Nanobody design against an Aspergillus EthD domain-containing protein

The target is an EthD domain-containing protein from Aspergillus: MTYTIFAVLYRRPGLTPAQFKSYYETTHVPLVREVTGSHFPTVYKRSYLPRAHIHGQSGIDDTNADTDAEADTSNTAYPNTTTLAGRPSEFQFDVITEMVFEDETHFRAFQVAIDRNNDRVKADEAMLFDTSKINVAKIDGPFFASNE

The starting nanobody, numbered sequentially rather than by an antibody scheme: QVQLQESGGGLVQAGGSLRLSCAASGGTSSLAQVGWFRQAPGKEREFVAASSWTGISTYYADSVRGRFTISRDNAKNTVYLEMNSLKPEDTAVYYCAAQENLFTLRPGPRFYQFWGQGTQVTVSS

Predicted starting complex, target first:
């Protein structure tokens, strides 16, 4: 496993954390699979930062509703609840995404497939992500240590 | 390190044409998108056009759509901006910009890591 892409991503303003996760898993990931076909990553991993409404209410969990209510969907209303060290304010992202490719050639074939469907994928990203905060990097690793 | 060098700027009369070139060197095999920005005196840098590495996808600012064409010659690691029907409001310093490892075209300057030094385009009436 020689080519790994790492992304730190934020939900589109107006989405609750639950709506964001639902869309990513049920719409965006299937779209990426459809347009990339055999060039889909060997591993496509999403890890969501847990967030809950500050007042403990679950009334914004409708993943199909128009957001015509004046509900606050920001991180102020949906703080992280599971910070183990540091300040919750240092964890403003919603998801860490990893894509693992067999090699750089596999990654470039993936890029070409996305490019051929650029308008479709870009429109879907605009429904899901805060596109002003798309952060992507090539990373080195992973490196493992285990109790085995 | 990727380095970008613009050329082809100059003085042209309104209605005329120019072709800008951007030569890329130093690790260019992984560039995901290349684009053009421009900046007039006292104004913010504005997006003009972008192309994916393959050239399949292009994106243009509304103000230049239909008049400007971005193209690539990957054998020469060169990106071109063909500017037709030039207007005085096209007068600016034009910058070439590039980004690695981004898979959809984005017009914001924050998405571009590498920048050239710019070439002046002046359109007289």
């Amino acid at each position: 496993m020689t080519y790994t892409i790492f992304a730190v991503l934020y939900r589109r303003p107006g989405l609750t954390p639950a709506q964001f996760k639902s869309y990513y898993e049920t719409t965006h990931v299937p779209l990426v699979r459809e347009v990339t076909g055999s060039h889909f990553p060997t591993v496509y991993k999403r890890s969501y930062l847990p967030r809950a409404h500050i007042h403990g209410q679950s009334g914004i969990d409708d993943t199909n509703a128009d957001t015509d209510a004046e509900a606050d969907t920001s991180n102020t209303a949906y703080p992280n609840t599971t910070t183990l060290a540091g300040r919750p304010s240092e964890f403003q992202f919603d998801v860490i995404t990893e894509m693992v490719f067999e090699d750089e050639t596999h990654f470039r074939a993936f890029q070409v497939a996305i490019d051929r469907n650029n308008d479709r994928v870009k429109a879907d990203e605009a429904m899901l992500f805060d596109t002003s905060k798309i952060n992507v990097a090539k990373i080195d690793g992973p490196f493992f240590a285990s109790n085995e | 390190q990727v380095q970008l060098q613009e050329s082809g700027g100059g003085l042209v009369q309104a209605g005329g044409s120019l072709r800008l070139s951007c030569a890329a060197s130093g690790g260019t095999s992984s560039l995901a998108q290349v684009g053009w920005f421009r900046q007039a005196p006292g104004k913010e840098r504005e997006f003009v056009a972008a192309s994916s590495w393959t050239g399949i996808s292009t994106y243009y600012a509304d103000s230049v759509r239909g008049r400007f064409t971005i193209s690539r010659d990957n054998a020469k690691n060169t990106v071109y901006l063909e500017m037709n029907s030039l207007k005085p409001e096209d007068t600016a310093v034009y910058y070439c910009a590039a980004q690695e490892n981004l898979f959809t075209l984005r017009p914001g300057p924050r998405f571009y890591q590498f920048w050239g030094q710019g070439t002046q385009v002046t359109v007289s009436s």

All structures and changes in binding described here are predictions, not measurements.

S57Y leaves the nanobody a weaker predicted binder than the starting design. In CDR2, S57 hydrogen-bonds to the side chain and backbone of target D115 and rests against target N118. The variant cannot be placed reliably on the target, but tyrosine is probably too bulky to reproduce serine's close polar fit.

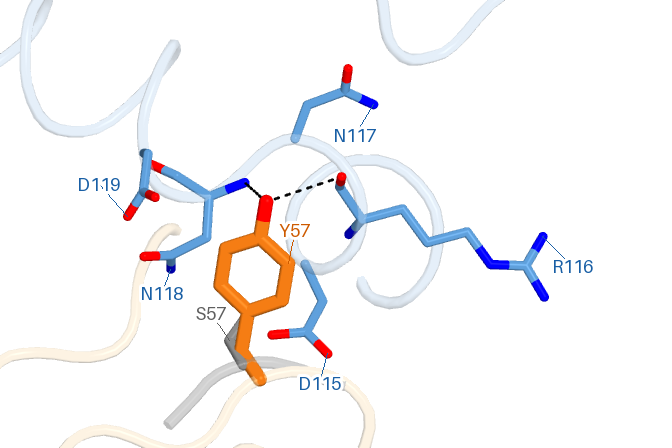
S57Y beside target D115 and N118, with the old side chain gray, the new one orange and target residues blue. Each close-up shows one of several predicted models, with close polar atoms joined by dashes; the text follows the consensus of the predictions, so the two can differ.

The S52N/S57R/F103G variant should bind much less tightly than the running best, still the starting design. It replaces CDR2 serines that hydrogen-bond to target D115 and removes a CDR3 ring that grazes target Q111 and I114. Its modelled position is uncertain, so disruption around D115 is a plausible cause that cannot be separated from the loss of the ring.

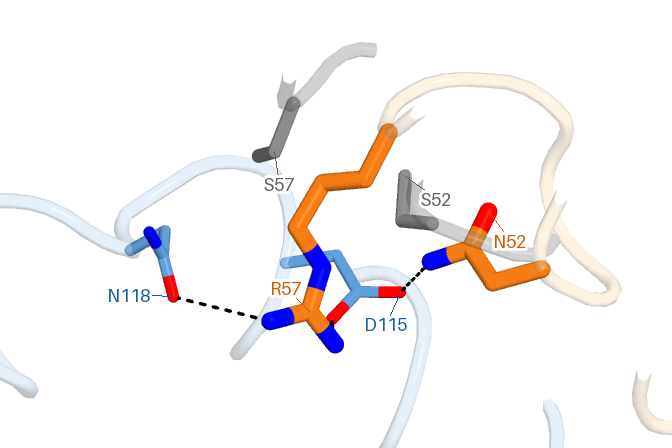
S52N and S57R beside target D115 and N118.

Under L102W/T104S, predicted affinity goes down. In the starting CDR3, L102 lightly brushes target Q111 and I134, while T104 lies against target V121 and hydrogen-bonds to E125. No trustworthy arrangement emerges for the variant, leaving the loss unexplained.

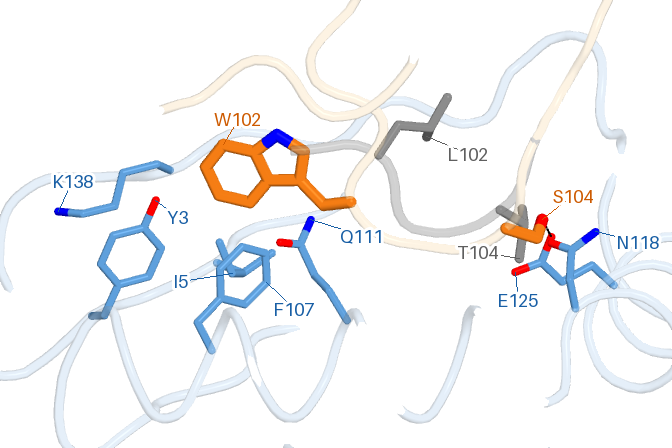
L102W and T104S with target F107, Q111, N118 and E125.

N101F makes the nanobody a stronger predicted binder. This CDR3 position gives up a hydrogen bond to target Y3 and instead packs against target I5, F107 and V136. Binder F103 also gains contact with target V121 and E125. A ring likely suits the nonpolar patch better than an amide because it shields more of that surface from water. N101F is carried forward.

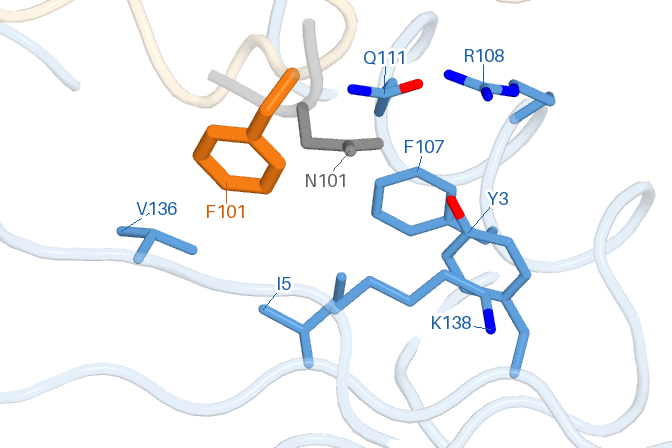
N101F among target Y3, I5, F107 and V136.

The R106P/R110N variant should bind more tightly than the running best. In CDR3, R106 had formed a salt bridge with target E125 and touched T131, while R110 hydrogen-bonded to target N135 and the backbone of S132 and I134. Neither replacement keeps a lasting contact. Elsewhere, binder Y59 gains a hydrogen bond to target N118, binder L102 settles against target Q111, and binder F103 moves from target F110, I114 and V121 to I134. The loop may be seating differently, although the contacts do not clearly explain the gain. Both mutations are kept.

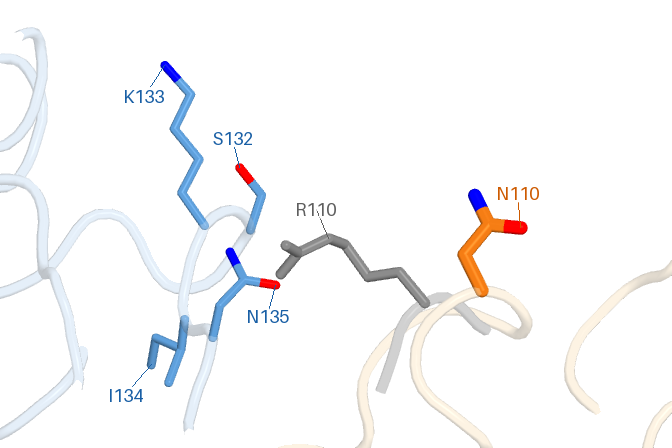
R110N beside target S132, I134 and N135.

Under Y59H/F101I, computed affinity falls. In CDR2, histidine loses the tyrosine's hydrogen bond to target N118 and only skims N118 and K122. Binder I101 still meets target F107 and V136, though perhaps less fully than a flat ring. Either mutation could be responsible, and neither is kept.

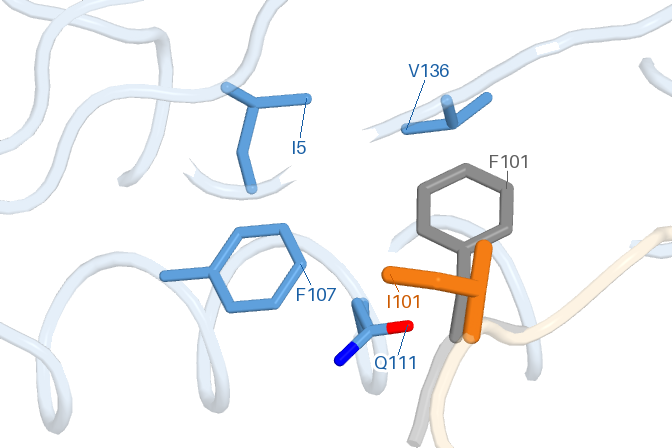
F101I with target I5, F107, Q111 and V136.

Q99S/L105K/P107T yields a stronger binder in the prediction. CDR3 positions 99 and 107 have no persistent target contact before or after. Binder L105 had packed against target K122, whereas the lysine just reaches target T131, and binder T104 loses a backbone hydrogen bond to target N118. These contacts do not account for the improvement. All three mutations join the running best.

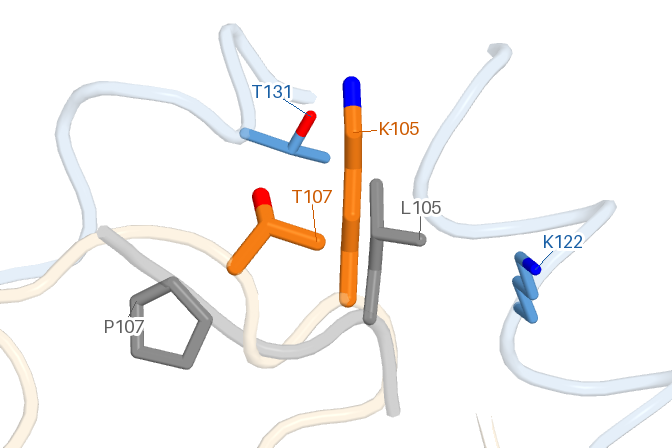
L105K and P107T with target K122 and T131.

The L102V/F103Y variant should bind far less tightly than the running best. Binder V102 still touches target Q111 and D115, but loses leucine's contact with I114 and the backbone hydrogen bond to Q111. Binder Y103 stays on target I134, and binder F101 gains contact with Q111. Valine's shorter reach is a likely cost, though the added hydroxyl at 103 may also matter.

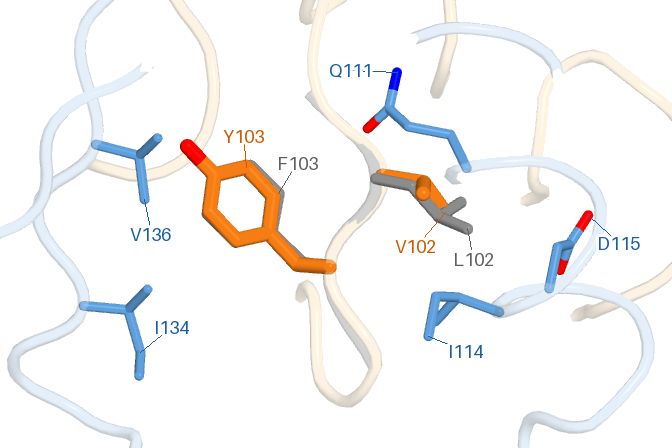
L102V and F103Y with target Q111, I114, D115 and I134.

Under A32W/F101V, modelled affinity drops sharply. In CDR1, tryptophan packs against target R108, Q111 and V112, where alanine made only glancing contact. Binder S29 gains a backbone hydrogen bond to target R108, and binder T104 packs against target E125. However, binder V101 loses target F107 and scarcely reaches Q111 and V136. Uncovering the nonpolar patch may outweigh the additions, but A32W is untested alone.

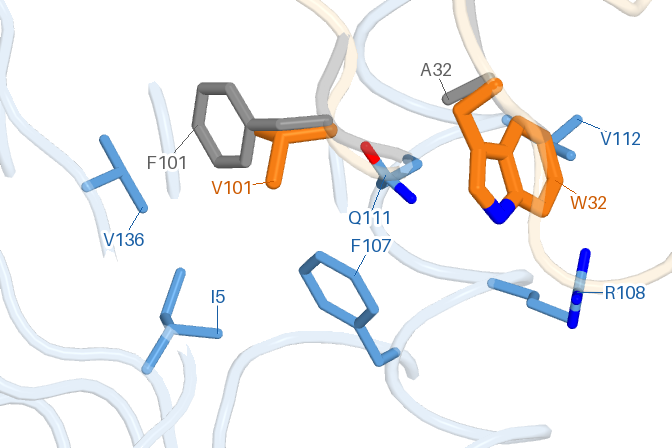
A32W and F101V with target F107, R108, Q111, V112 and V136.

E100Q/F101L leaves a much weaker predicted binder. CDR3 position 100 keeps its backbone hydrogen bond to target R108, and leucine touches target F107 and V136 as phenylalanine did, so the contacts offer no explanation. Losing the ring, or a negative charge near R108, could be the cause.

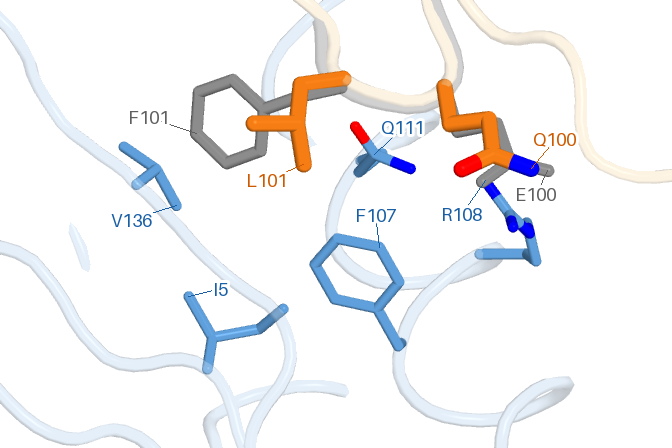
E100Q and F101L with target F107, R108 and V136.

The I56V/F101R variant is expected to bind far more weakly than the running best. In CDR2, I56 had rested on target D115 and R116, while binder F101 covered target F107 and V136. The variant has no dependable bound structure. Placing a charge on a hydrophobic patch is probably costly, and shortening residue 56 may add to the loss.

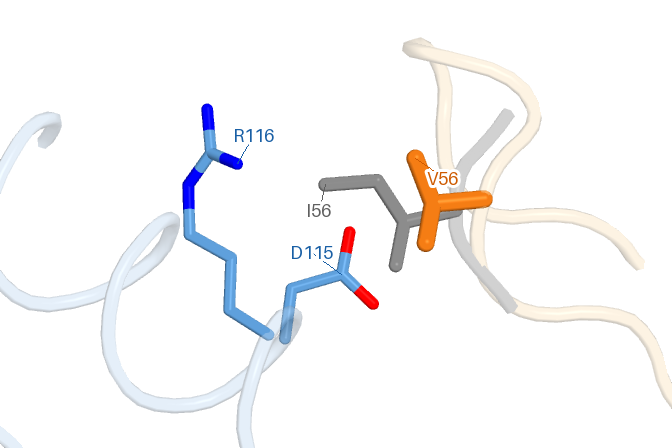
I56V beside target D115 and R116, with the variant laid onto the earlier design's pose.

Under S57F, predicted affinity declines. The ring maintains contact with target N118 but cannot make serine's hydrogen bond to target D115. Together with S57Y, this suggests that the position favors a small hydrogen-bond donor over aromatic bulk.

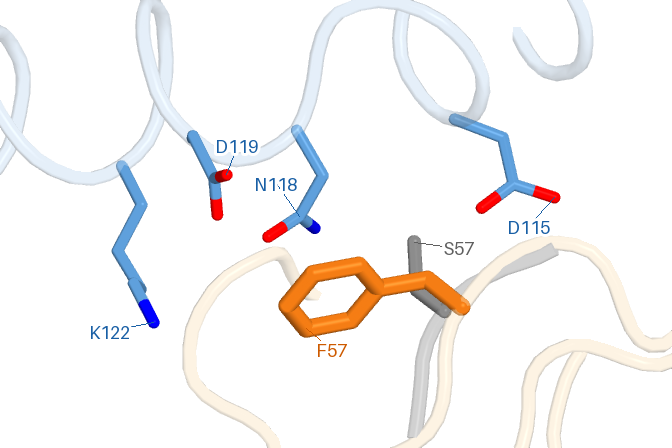
S57F with target D115, N118, D119 and K122.

F101W/L102F gives a stronger predicted binder. W101 retains target F107 and V136 and extends to I5 and Q111. Binder F102 preserves the backbone hydrogen bond to target Q111 and the packing against Q111, I114 and D115, and also reaches N118. Binder E100 gains a backbone hydrogen bond to target Q111, and binder T104 gains packing against target E125. The larger rings appear to cover the helix and neighboring strands more completely, although their separate contributions are unknown. Both are carried forward.

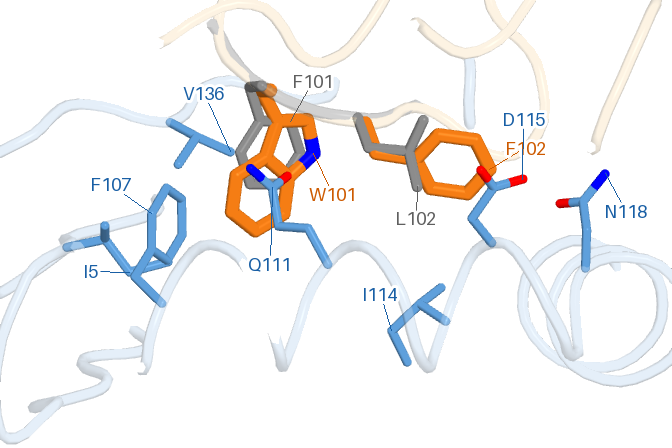
F101W and L102F with target I5, F107, Q111, I114, N118 and V136.

The S52N variant should bind much less tightly than the running best. Asparagine still hydrogen-bonds to target D115 and also packs against it, but other contacts suffer. Binder I56 leaves target R116, binder S57 loses its bond to the D115 backbone, and binder F102 loses its backbone bond to target Q111. The longer side chain seems to push a closely fitted region out of place.

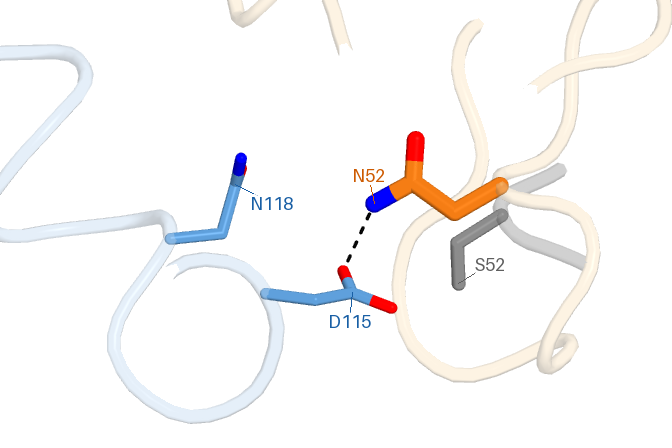
S52N beside target D115 and N118.

Under W101Y/F102I/T104S, computed affinity falls steeply. Binder Y101 no longer reaches target I5, and binder I102 loses target I114, N118 and the backbone bond to Q111. Binder S104 keeps its hydrogen bond to target E125 but not the packing there. Backbone bonds from binder S30 to target R108 and from binder E100 to target Q111 also disappear. Each side chain shrinks, so looser packing is a reasonable inference, with no single mutation to blame.

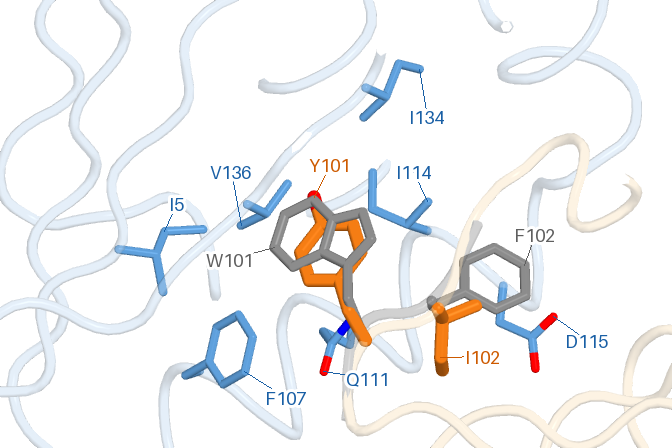
W101Y and F102I with target I5, F107, Q111, I114 and V136.

The best design overall carries Q99S/F101W/L102F/L105K/R106P/P107T/R110N on top of the earlier N101F, and is predicted to bind far more strongly than the start, with a confidently modelled interface: QVQLQESGGGLVQAGGSLRLSCAASGGTSSLAQVGWFRQAPGKEREFVAASSWTGISTYYADSVRGRFTISRDNAKNTVYLEMNSLKPEDTAVYYCAASEWFFTKPTGPNFYQFWGQGTQVTVSS

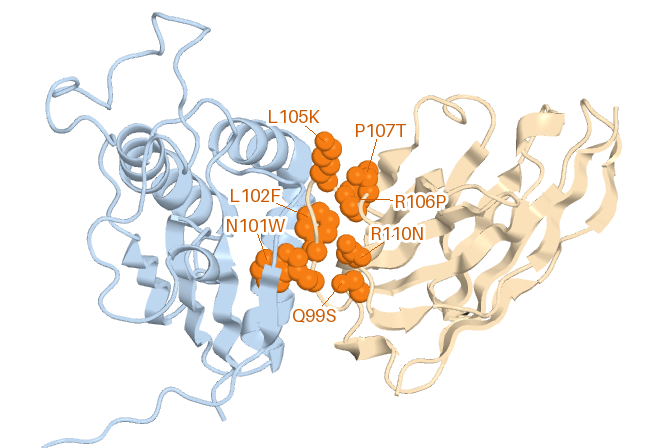
The whole final complex, with the target pale blue, the binder pale orange and side chains that differ from the start as orange spheres.

The predictions favor large aromatic residues at binder positions 101 and 102: tryptophan over target I5, F107 and V136, and phenylalanine along target Q111, I114, D115 and N118. The evidence is firmest at 101, where introducing a ring helps on its own. Variants with aliphatic residues, arginine or tyrosine there, or valine, isoleucine or tryptophan at 102, all fare worse, though each carries other mutations. Nearby, the best design keeps binder F103 and F111 against target I134, and binder T104 against target V121 and K122 with a hydrogen bond to E125.

Around target D115, the predictions favor the small hydroxyl-bearing residues already in CDR2, namely S52, T54 and S57, with binder I56 resting on target D115 and R116. The arginines at binder 106 and 110 appear dispensable despite their polar contacts. The clearest things to avoid are asparagine at binder 52 and aromatic rings at 57, each of which lowers predicted affinity by itself.